# Reshaping an antibody against an ArnR1-like protein

The starting design is an antibody Fv that sits mainly against the helices of its target, an ArnR1-like winged helix-turn-helix protein from Nitrososphaera. All structures and binding outcomes here are computed, not measured.

Target: MKNRSRMDIASAMLEIAQGGAIKTRIMYSAFISFPQLKEYLEILVDRGMLEYAPKEGVYRTTESGRRFLKTYKEVGQTLYPKESKITKITATTTTTTAAGLH

Starting design: VH: EVQLVESGGGLVQPGGSLRLSCAASGFTFSEDKMNWVRQAPGKGLEWVGEINFLDLDYTTHYAESVKGRFTISRDDSKNSLYLQMNSLKTEDTAVYYCARRVRVEQYGSTPYTTLDPWGQGTTVTVSS VL: DIVMTQTPLSLSVTPGQPASISCKSSQSLLYFFGYNKLNWVLQKPGQSPQRLIYEASNRASGVPDRFSGSGSGTDFTLKISRVEAEDVGVYYCMQDRKGYTFGQGTKLEIK

Modelled complex:
């Protein structure tokens, strides 16, 4: 079983939903249980990072969610350069930079 | 002006039923979570339950004291929130408030929610 | 259940003097993204409740800057730098991390 931080799970869901995704795709692609899906959807919708598009029937990552993803990825690259594609990004309070793609 | 107006309170016998309504205006009702909170005579505030909006499948949550007896629903086309109260007990006697859970935008970070506004309340009396 | 404990339960304050109310939770209210799920609500005599503070320290729109909230985790404080006659009422802290729970309330009166 893979240990992930809560921020890792939130980031995965936001990545999956960038182009739009139904609930089941988010759940299976993020490797979360149904109770986790319900909890994290509420967290992300309440924070305005994820929204529902009723005409398309999908959840979509907002501009706010994309800003979070960019910041979270940059923290991971600062702490673990060259490992960002293999290793999960962890949230830290130490450093946030505008630098870098993976 | 943002307004919430409760109605439907009254006198009812134990074991009876009553339906409360809350009419909303001045905001996009369909985008906010809605709550019921009650206050027994001379007592503090007690949360009753919350209903989510479409993005969260209109899911509901209830205080243990009312679970199974009370049902929250909403009609976004009528800007209305409802509380169906069944199997009423004398301890359900209270002023019932509806309250919006508003999302507060805070730049540089994710928004937060709080209860605002509150309605004026409607009185329910459960008495033999 | 998260239990919210307020102290004092009653205050009597001379106009212009400061007031301070403590709220303690049985569990940490710190949640996702580092926000505290703690609010302050005021119920003035004969009125419905109104919001004061959200996320421990943010004043709601229209709330005078003499009101301030502080604290994190399990210990929170509401301060009024100069109490005015219009500040009378019952102050409740409320957690919204897991369901909702109100504190017992603190009645503020003018001497």
């Amino acid at each position: 079983m893979k240990n992930r931080s809560r921020m890792d799970i939130a980031s995965a869901m936001l990545e999956i939903a960038q182009g739009g995704a139904i609930k089941t795709r988010i759940m299976y692609s993020a490797f979360i249980s149904f109770p986790q899906l319900k909890e994290y959807l509420e967290i992300l919708v309440d924070r305005g990072m994820l929204e529902y598009a009723p005409k398309e029937g999908v959840y979509r990552t907002t501009e706010s969610g994309r800003r979070f993803l960019k910041t979270y990825k940059e923290v991971g690259q600062t702490l673990y350069p060259k490992e960002s594609k293999i290793t999960k990004i962890t949230a830290t309070t130490t450093t946030t930079t505008a630098a870098g793609l993976h | 002006e943002v307004q919430l107006v409760e109605s439907g309170g009254g006198l009812v016998q134990p074991g009876g039923s009553l339906r409360l309504s809350c009419a909303a205006s001045g905001f996009t009702f369909s985008e906010d979570k809605m709550n019921w909170v009650r206050q027994a005579p001379g007592k503090g505030l007690e949360w009753v339950g919350e209903i989510n909006f479409l993005d969260l499948d209109y899911t509901t949550h209830y205080a243990e004291s009312v679970k199974g007896r009370f049902t929250i629903s909403r009609d976004d086309s009528k800007n209305s929130l409802y509380l169906q109260m069944n199997s009423l007990k004398t301890e359900d006697t209270a002023v019932y408030y509806c309250a919006r859970r508003v999302r507060v935008e805070q730049y540089g970070s994710t928004p937060y929610t709080t209860l605002d506004p509150w309605g004026q309340g409607t009185t329910v009396t459960v008495s033999s | 259940d998260i239990v919210m404990t307020q102290t004092p339960l009653s205050l009597s304050v001379t106009p212009g003097q400061p007031a301070s109310i403590s709220c303690k939770s049985s569990q940490s209210l710190l949640y996702f993204f580092g926000y505290n799920k703690l609010n302050w609500v005021l119920q003035k005599p004969g009125q419905s409740p109104q919001r004061l503070i959200y996320e421990a320290s943010n004043r709601a729109s229209g709330v005078p800057d003499r009101f301030s909230g502080s604290g994190s985790g399990t210990d929170f404080t509401l301060k009024i730098s100069r109490v005015e006659a219009e500040d009378v009422g019952v102050y409740y802290c409320m957690q919204d991390r897991k369901g909702y729970t109100f504190g017992q309330g603190t009645k503020l009166e003018i001497k």

Numbering is sequential along each chain. H: and L: mark the antibody's heavy and light chains, and target residues have no prefix.

CDR-H2 rests on Val45 and Tyr52, while CDR-L1 covers a hydrophobic patch around Met7, Ile43 and Phe68. H:Lys33 forms salt bridges with Glu42 and Asp46, as L:Glu55 does with Arg47.

## Candidate 1

What does H:D55E/H:T110W/H:Y112L/L:F33L do? H:Asp55 hydrogen-bonds with Tyr52 and Tyr59, H:Thr110 and H:Tyr112 graze Arg47, and L:Phe33 covers the hydrophobic patch.

Predicted binding is greatly reduced. No reliable pose emerges, so contacts cannot show which swap is responsible.

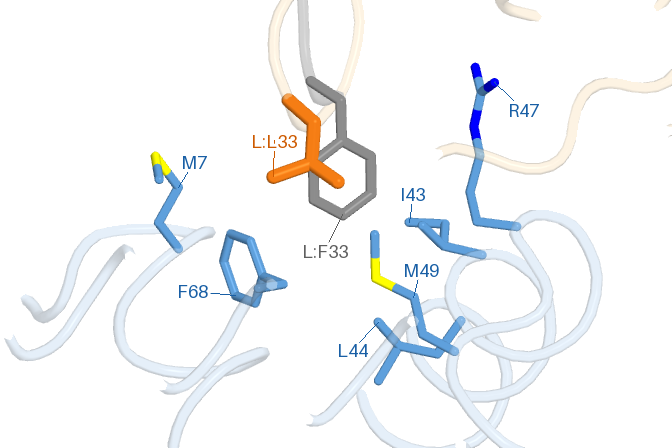
L:F33L, old side chain gray and new orange, beside the target's Met7, Ile43 and Phe68 in blue. Here and below, any dashes link polar atoms that lie close in one sampled model; some don't hold up in repeat predictions, and the text doesn't count them.

## Candidate 2

What about H:T110W/H:Y112L alone, replacing the two residues that graze Arg47?

Predicted affinity is much higher, and this becomes the incumbent. H:Leu112 nestles against Asp46 with a backbone-to-backbone hydrogen bond, the H:Gly108 backbone bonds to Arg67, and H:Trp110 only brushes Arg47 and Gly48. Together, the swaps probably seat the CDR-H3 backbone better.

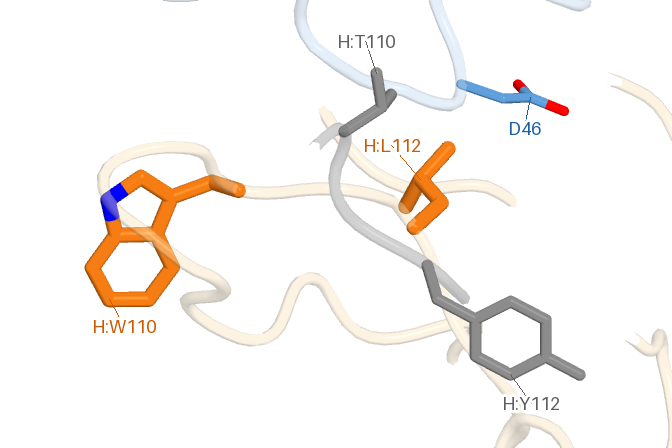
H:T110W/H:Y112L near Asp46, with the old binder laid onto the new pose.

## Candidate 3

How does H:K33N/H:R103L/L:F32W/L:Y35P fare? H:Lys33 pairs with Glu42 and Asp46, H:Arg103 bonds to the Val45 backbone, L:Phe32 lies against Arg6, Met7 and Ile43, and L:Tyr35 bonds to Arg47.

The set is computed to be strongly unfavorable, with no dependable pose. Removing salt bridges and hydrogen bonds together may explain it.

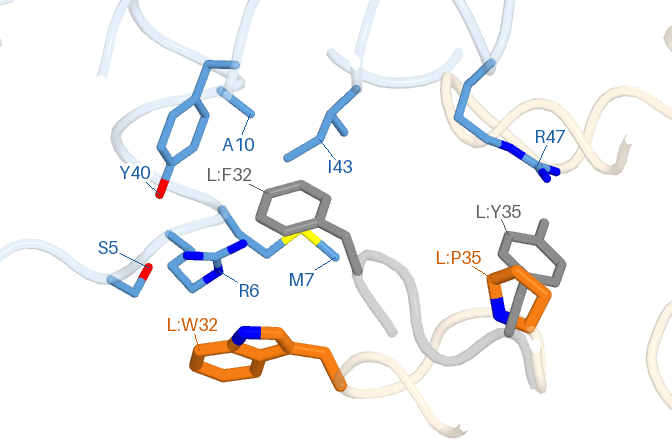
L:F32W/L:Y35P laid onto the incumbent's pose, near Arg6, Ile43 and Arg47.

## Candidate 4

What follows from H:L54Y/H:Y107Q/L:F32I/L:Y35L? H:Leu54 touches Tyr52, H:Tyr107 skims Arg67, L:Phe32 reaches Met7 and Ala10, and L:Tyr35 holds Arg47.

Predicted affinity is far lower. The pose shifts: H:Tyr54 meets Pro54, H:Gln107 has no lasting partner, L:Ile32 loses Met7 and Ala10, and L:Leu35 scarcely reaches Arg47. A salt bridge forms between H:Arg101 and Asp46, but one between H:Asp57 and Lys23 breaks. The smaller CDR-L1 side chains may fill their site less well.

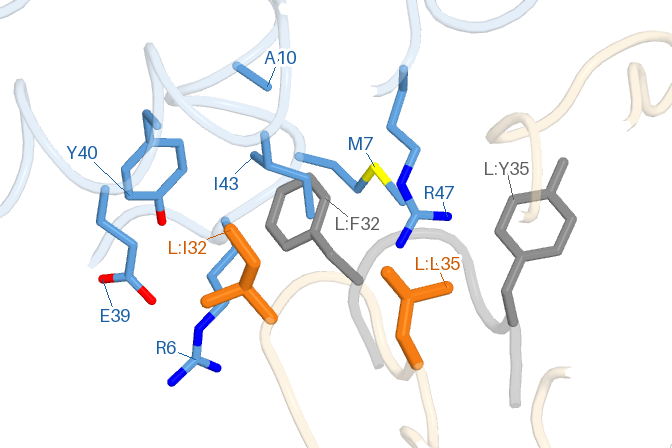
L:F32I/L:Y35L beside Arg6, Met7, Ile43 and Arg47.

## Candidate 5

What happens with L:F33Q/L:E55Y? L:Phe33 sits on the hydrophobic patch, and L:Glu55 pairs with Arg47.

Predicted binding is sharply reduced, and the antibody's placement is uncertain. Plausibly, glutamine suits the patch poorly, or Arg47 needs its countercharge.

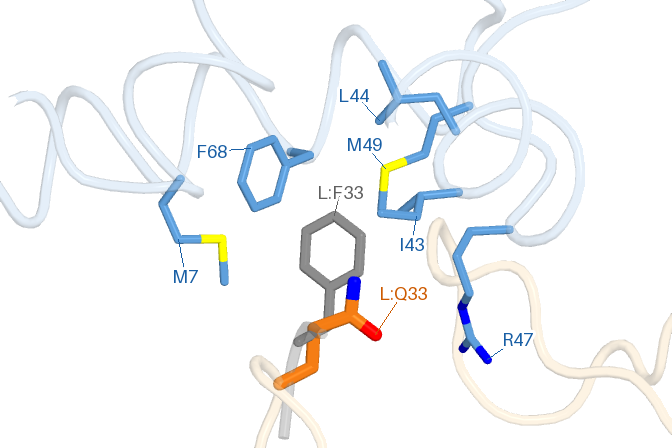
L:F33Q laid onto the incumbent's pose, near Met7, Met49 and Phe68.

## Candidate 6

How does H:L54I/H:D55Q compare? Both original residues lean on Tyr52, and H:Asp55 also bonds to its backbone.

Predicted affinity is lower. H:Ile54 loses steady contact, while H:Gln55 keeps its packing but not the bond to Tyr52. The H:Gly108 bond to Arg67 also goes, although H:Asn52 gains one to Glu42. A looser fit around Tyr52 may contribute.

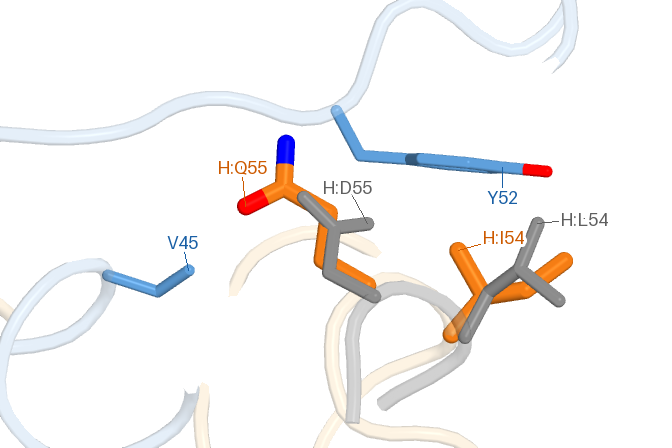
H:L54I/H:D55Q near Val45 and Tyr52, with the old binder laid onto the new pose.

## Candidate 7

What comes of H:L54F/H:L56W/H:L112K/L:E55Y? H:Leu54 touches Tyr52, H:Leu56 fits against Leu41, Glu42 and Val45, H:Leu112 holds Asp46, and L:Glu55 pairs with Arg47.

This is computed to be highly unfavorable and yields no trustworthy pose. Crowding in CDR-H2 is one possible cause. Another is the loss of the acid facing Arg47, shared with candidate 5.

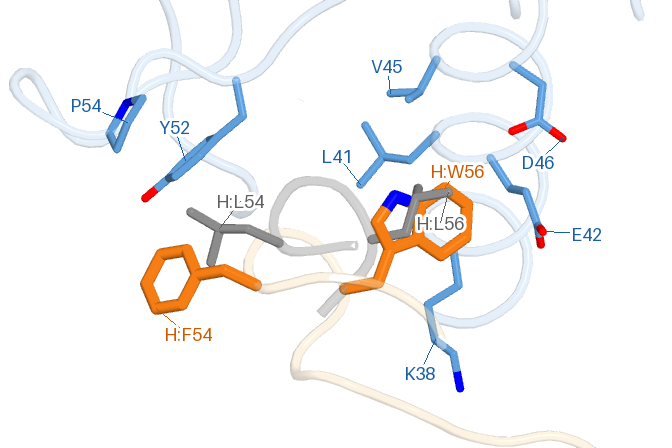
H:L54F/H:L56W laid onto the incumbent's pose, near Leu41, Val45 and Tyr52.

## Candidate 8

What is the effect of H:R103F/L:F33Y? H:Arg103 bonds to the Val45 backbone, and L:Phe33 contacts Met7, Met49 and Phe68.

Predicted binding is much reduced, leaving the pose unresolved. Phenylalanine's side chain cannot donate a hydrogen bond, and tyrosine may push a hydroxyl into a greasy site; either could matter.

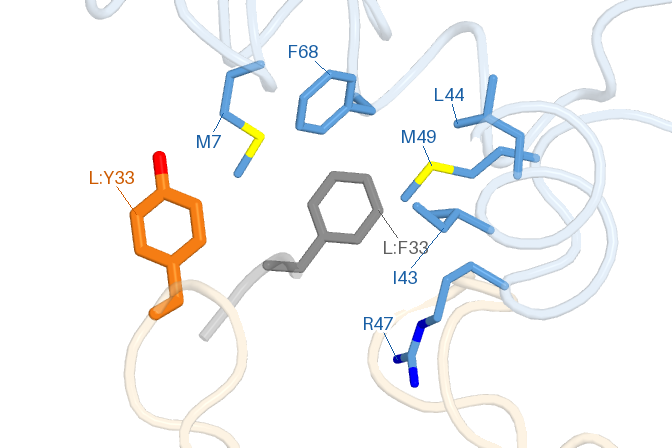
L:F33Y laid onto the incumbent's pose, near Met7, Met49 and Phe68.

## Candidate 9

Where does H:K33W/H:N52R lead? H:Lys33 bridges Glu42 and Asp46, while H:Asn52 just reaches Glu42.

Predicted affinity is much lower, with no credible pose. A nearby arginine apparently cannot replace the lysine, though the added bulk could also be responsible.

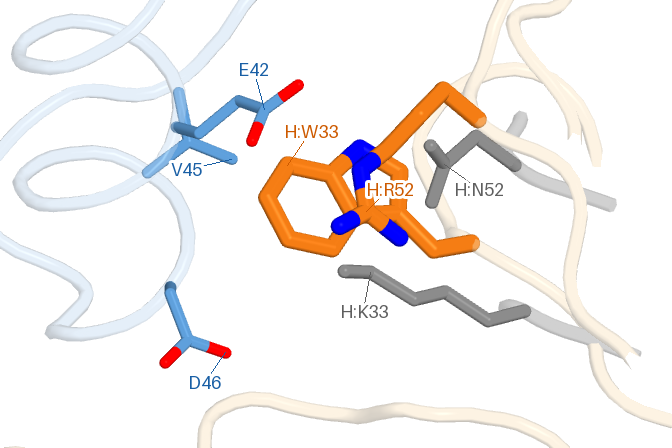
H:K33W/H:N52R beside Glu42, Val45 and Asp46.

## Candidate 10

What about H:L54V/H:L112V/L:F33M/L:Y35F? The original residues touch Tyr52, Asp46, the hydrophobic patch and Arg47, respectively.

The combination is computed to be very unfavorable, and no clear pose appears. Small packing losses may add to the removal of the L:Tyr35 hydroxyl.

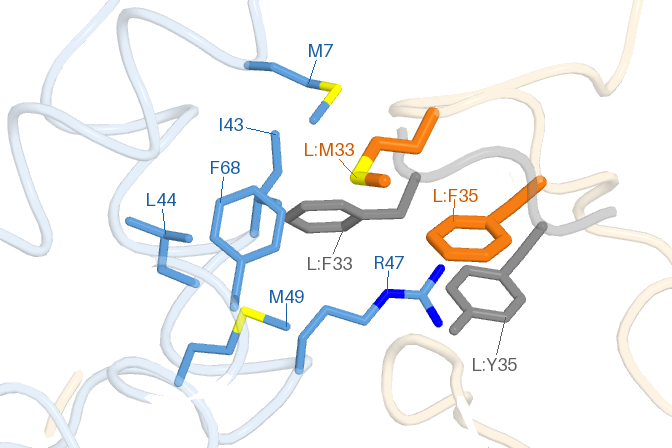
L:F33M/L:Y35F beside Met7, Arg47 and Phe68.

## Candidate 11

How does H:G108D/H:L112F/L:Y31H/L:F33E turn out? H:Gly108 bonds to Arg67, H:Leu112 holds Asp46, L:Tyr31 touches Ile43, and L:Phe33 covers the patch.

Predicted binding is reduced. The antibody docks differently: L:Glu33 pairs with Lys23, L:His31 bonds to Glu42, H:Phe112 grazes Lys38, and H:Asp108 finds no steady partner. A charge may be unwelcome on the hydrophobic patch, encouraging the move.

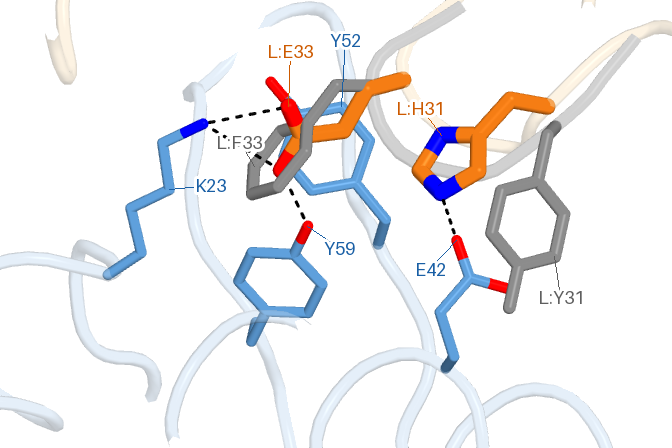
L:Y31H/L:F33E near Lys23, Glu42 and Tyr52, with the old binder laid onto the new pose.

## Candidate 12

What does H:D55A/H:P111L/L:F33L/L:Y100K do? H:Asp55 bonds to Tyr52 and Tyr59, H:Pro111 rests on Arg47, L:Phe33 covers the patch, and L:Tyr100 has no steady target contact.

Predicted binding is improved, making this the incumbent. H:Leu111 lies against Arg47 and Gly48, and its backbone hydrogen-bonds with Arg47. Unlike proline, leucine has a backbone NH to donate, a plausible advantage, though no swap is isolated.

H:Ala55 still touches Tyr52 and bonds to Tyr59, L:Leu33 keeps Met7 and Phe68, and L:Lys100 remains unengaged. L:Tyr31 gains hydrogen bonds to Arg6 and Glu39.

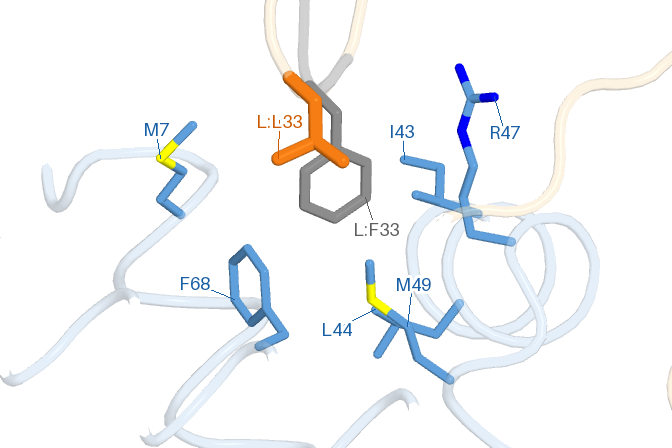
L:F33L beside Met7, Ile43 and Phe68.

## Candidate 13

What happens with H:A55E/H:L111P? H:Ala55 sits against Tyr52, and the H:Leu111 backbone bonds with Arg47.

Predicted affinity is far lower, without a reliable pose. Proline removes the backbone donor, but earlier incumbents dock with it. Glutamate at this heavy-chain position, also present in candidate 1, is therefore suspect too.

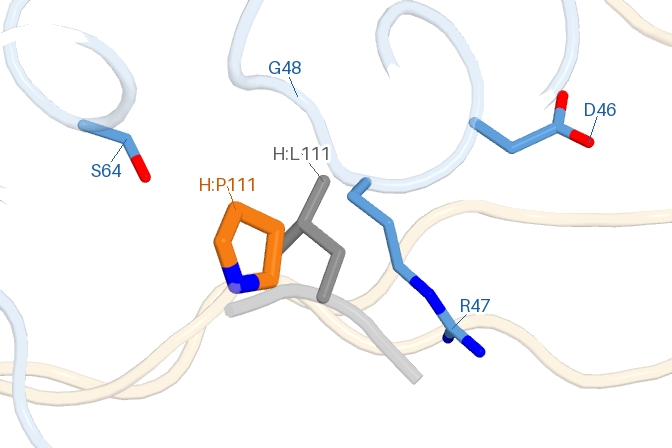
H:L111P beside Asp46, Arg47 and Gly48.

## Candidate 14

How does H:S109G/H:W110Y/H:L111R/L:Y31D fare? H:Ser109 skims Ser64 and Arg67, H:Trp110 now lies on Arg47, Met49 and Phe68, H:Leu111 holds Arg47, and L:Tyr31 bonds to Arg6 and Glu39.

Predicted binding is essentially unchanged, so the incumbent stays. H:Gly109 remains peripheral, H:Tyr110 takes up a backbone bond with Arg47, and L:Asp31 forms a salt bridge to it. These gains may offset the lost contacts and the like charge that H:Arg111 brings near Arg47.

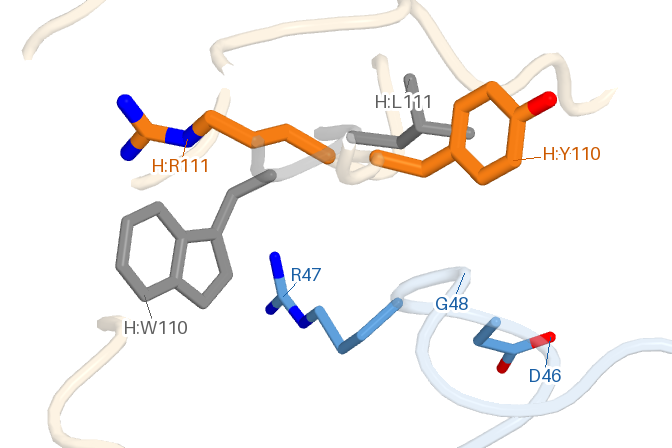
H:W110Y/H:L111R near Asp46, Arg47 and Gly48, with the old binder laid onto the new pose.

## The best design

Candidate 12 is best overall, with predicted binding much improved over the start. It carries H:D55A/H:T110W/H:P111L/H:Y112L/L:F33L/L:Y100K.

Final design: VH: EVQLVESGGGLVQPGGSLRLSCAASGFTFSEDKMNWVRQAPGKGLEWVGEINFLALDYTTHYAESVKGRFTISRDDSKNSLYLQMNSLKTEDTAVYYCARRVRVEQYGSWLLTTLDPWGQGTTVTVSS VL: DIVMTQTPLSLSVTPGQPASISCKSSQSLLYFLGYNKLNWVLQKPGQSPQRLIYEASNRASGVPDRFSGSGSGTDFTLKISRVEAEDVGVYYCMQDRKGKTFGQGTKLEIK

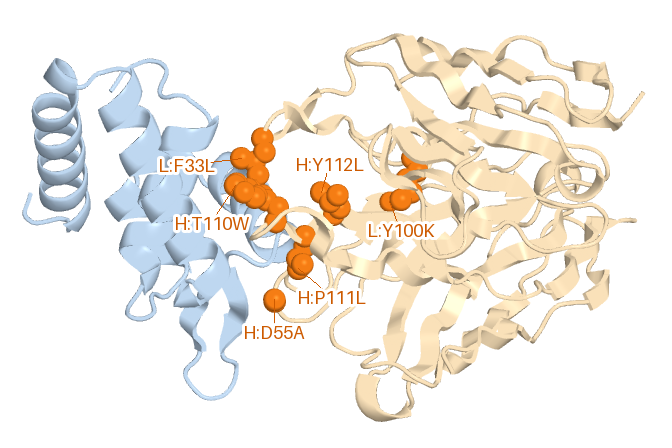
The final complex, with the target pale blue, the binder pale orange and side chains that differ from the start as orange spheres.

## What this target wants

The predictions favor a CDR-H3 backbone that hydrogen-bonds along Asp46 and Arg47, here through H:Leu112 and H:Leu111, with aromatic H:Trp110 alongside. Candidate 14 suggests that other side chains can support similar bonding.

They also favor keeping complementary charges: H:Lys33 for Glu42 and Asp46, H:Asp57 for Lys23, and L:Glu55 for Arg47. Hydrophobic cover comes from L:Phe32 and a leucine or phenylalanine at L:33 near Met7 and Phe68, and from H:Leu54 and H:Leu56 on Tyr52 and Val45. H:Arg103 and L:Tyr31 add hydrogen bonds.

Predicted binding is reduced in candidates that replace H:Lys33, H:Arg103 or L:Glu55, put polar groups at L:33, alter H:Leu54, L:Phe32 or L:Tyr35, or lengthen H:55 to glutamate or glutamine. These are the changes to avoid first, although each appears only alongside other swaps.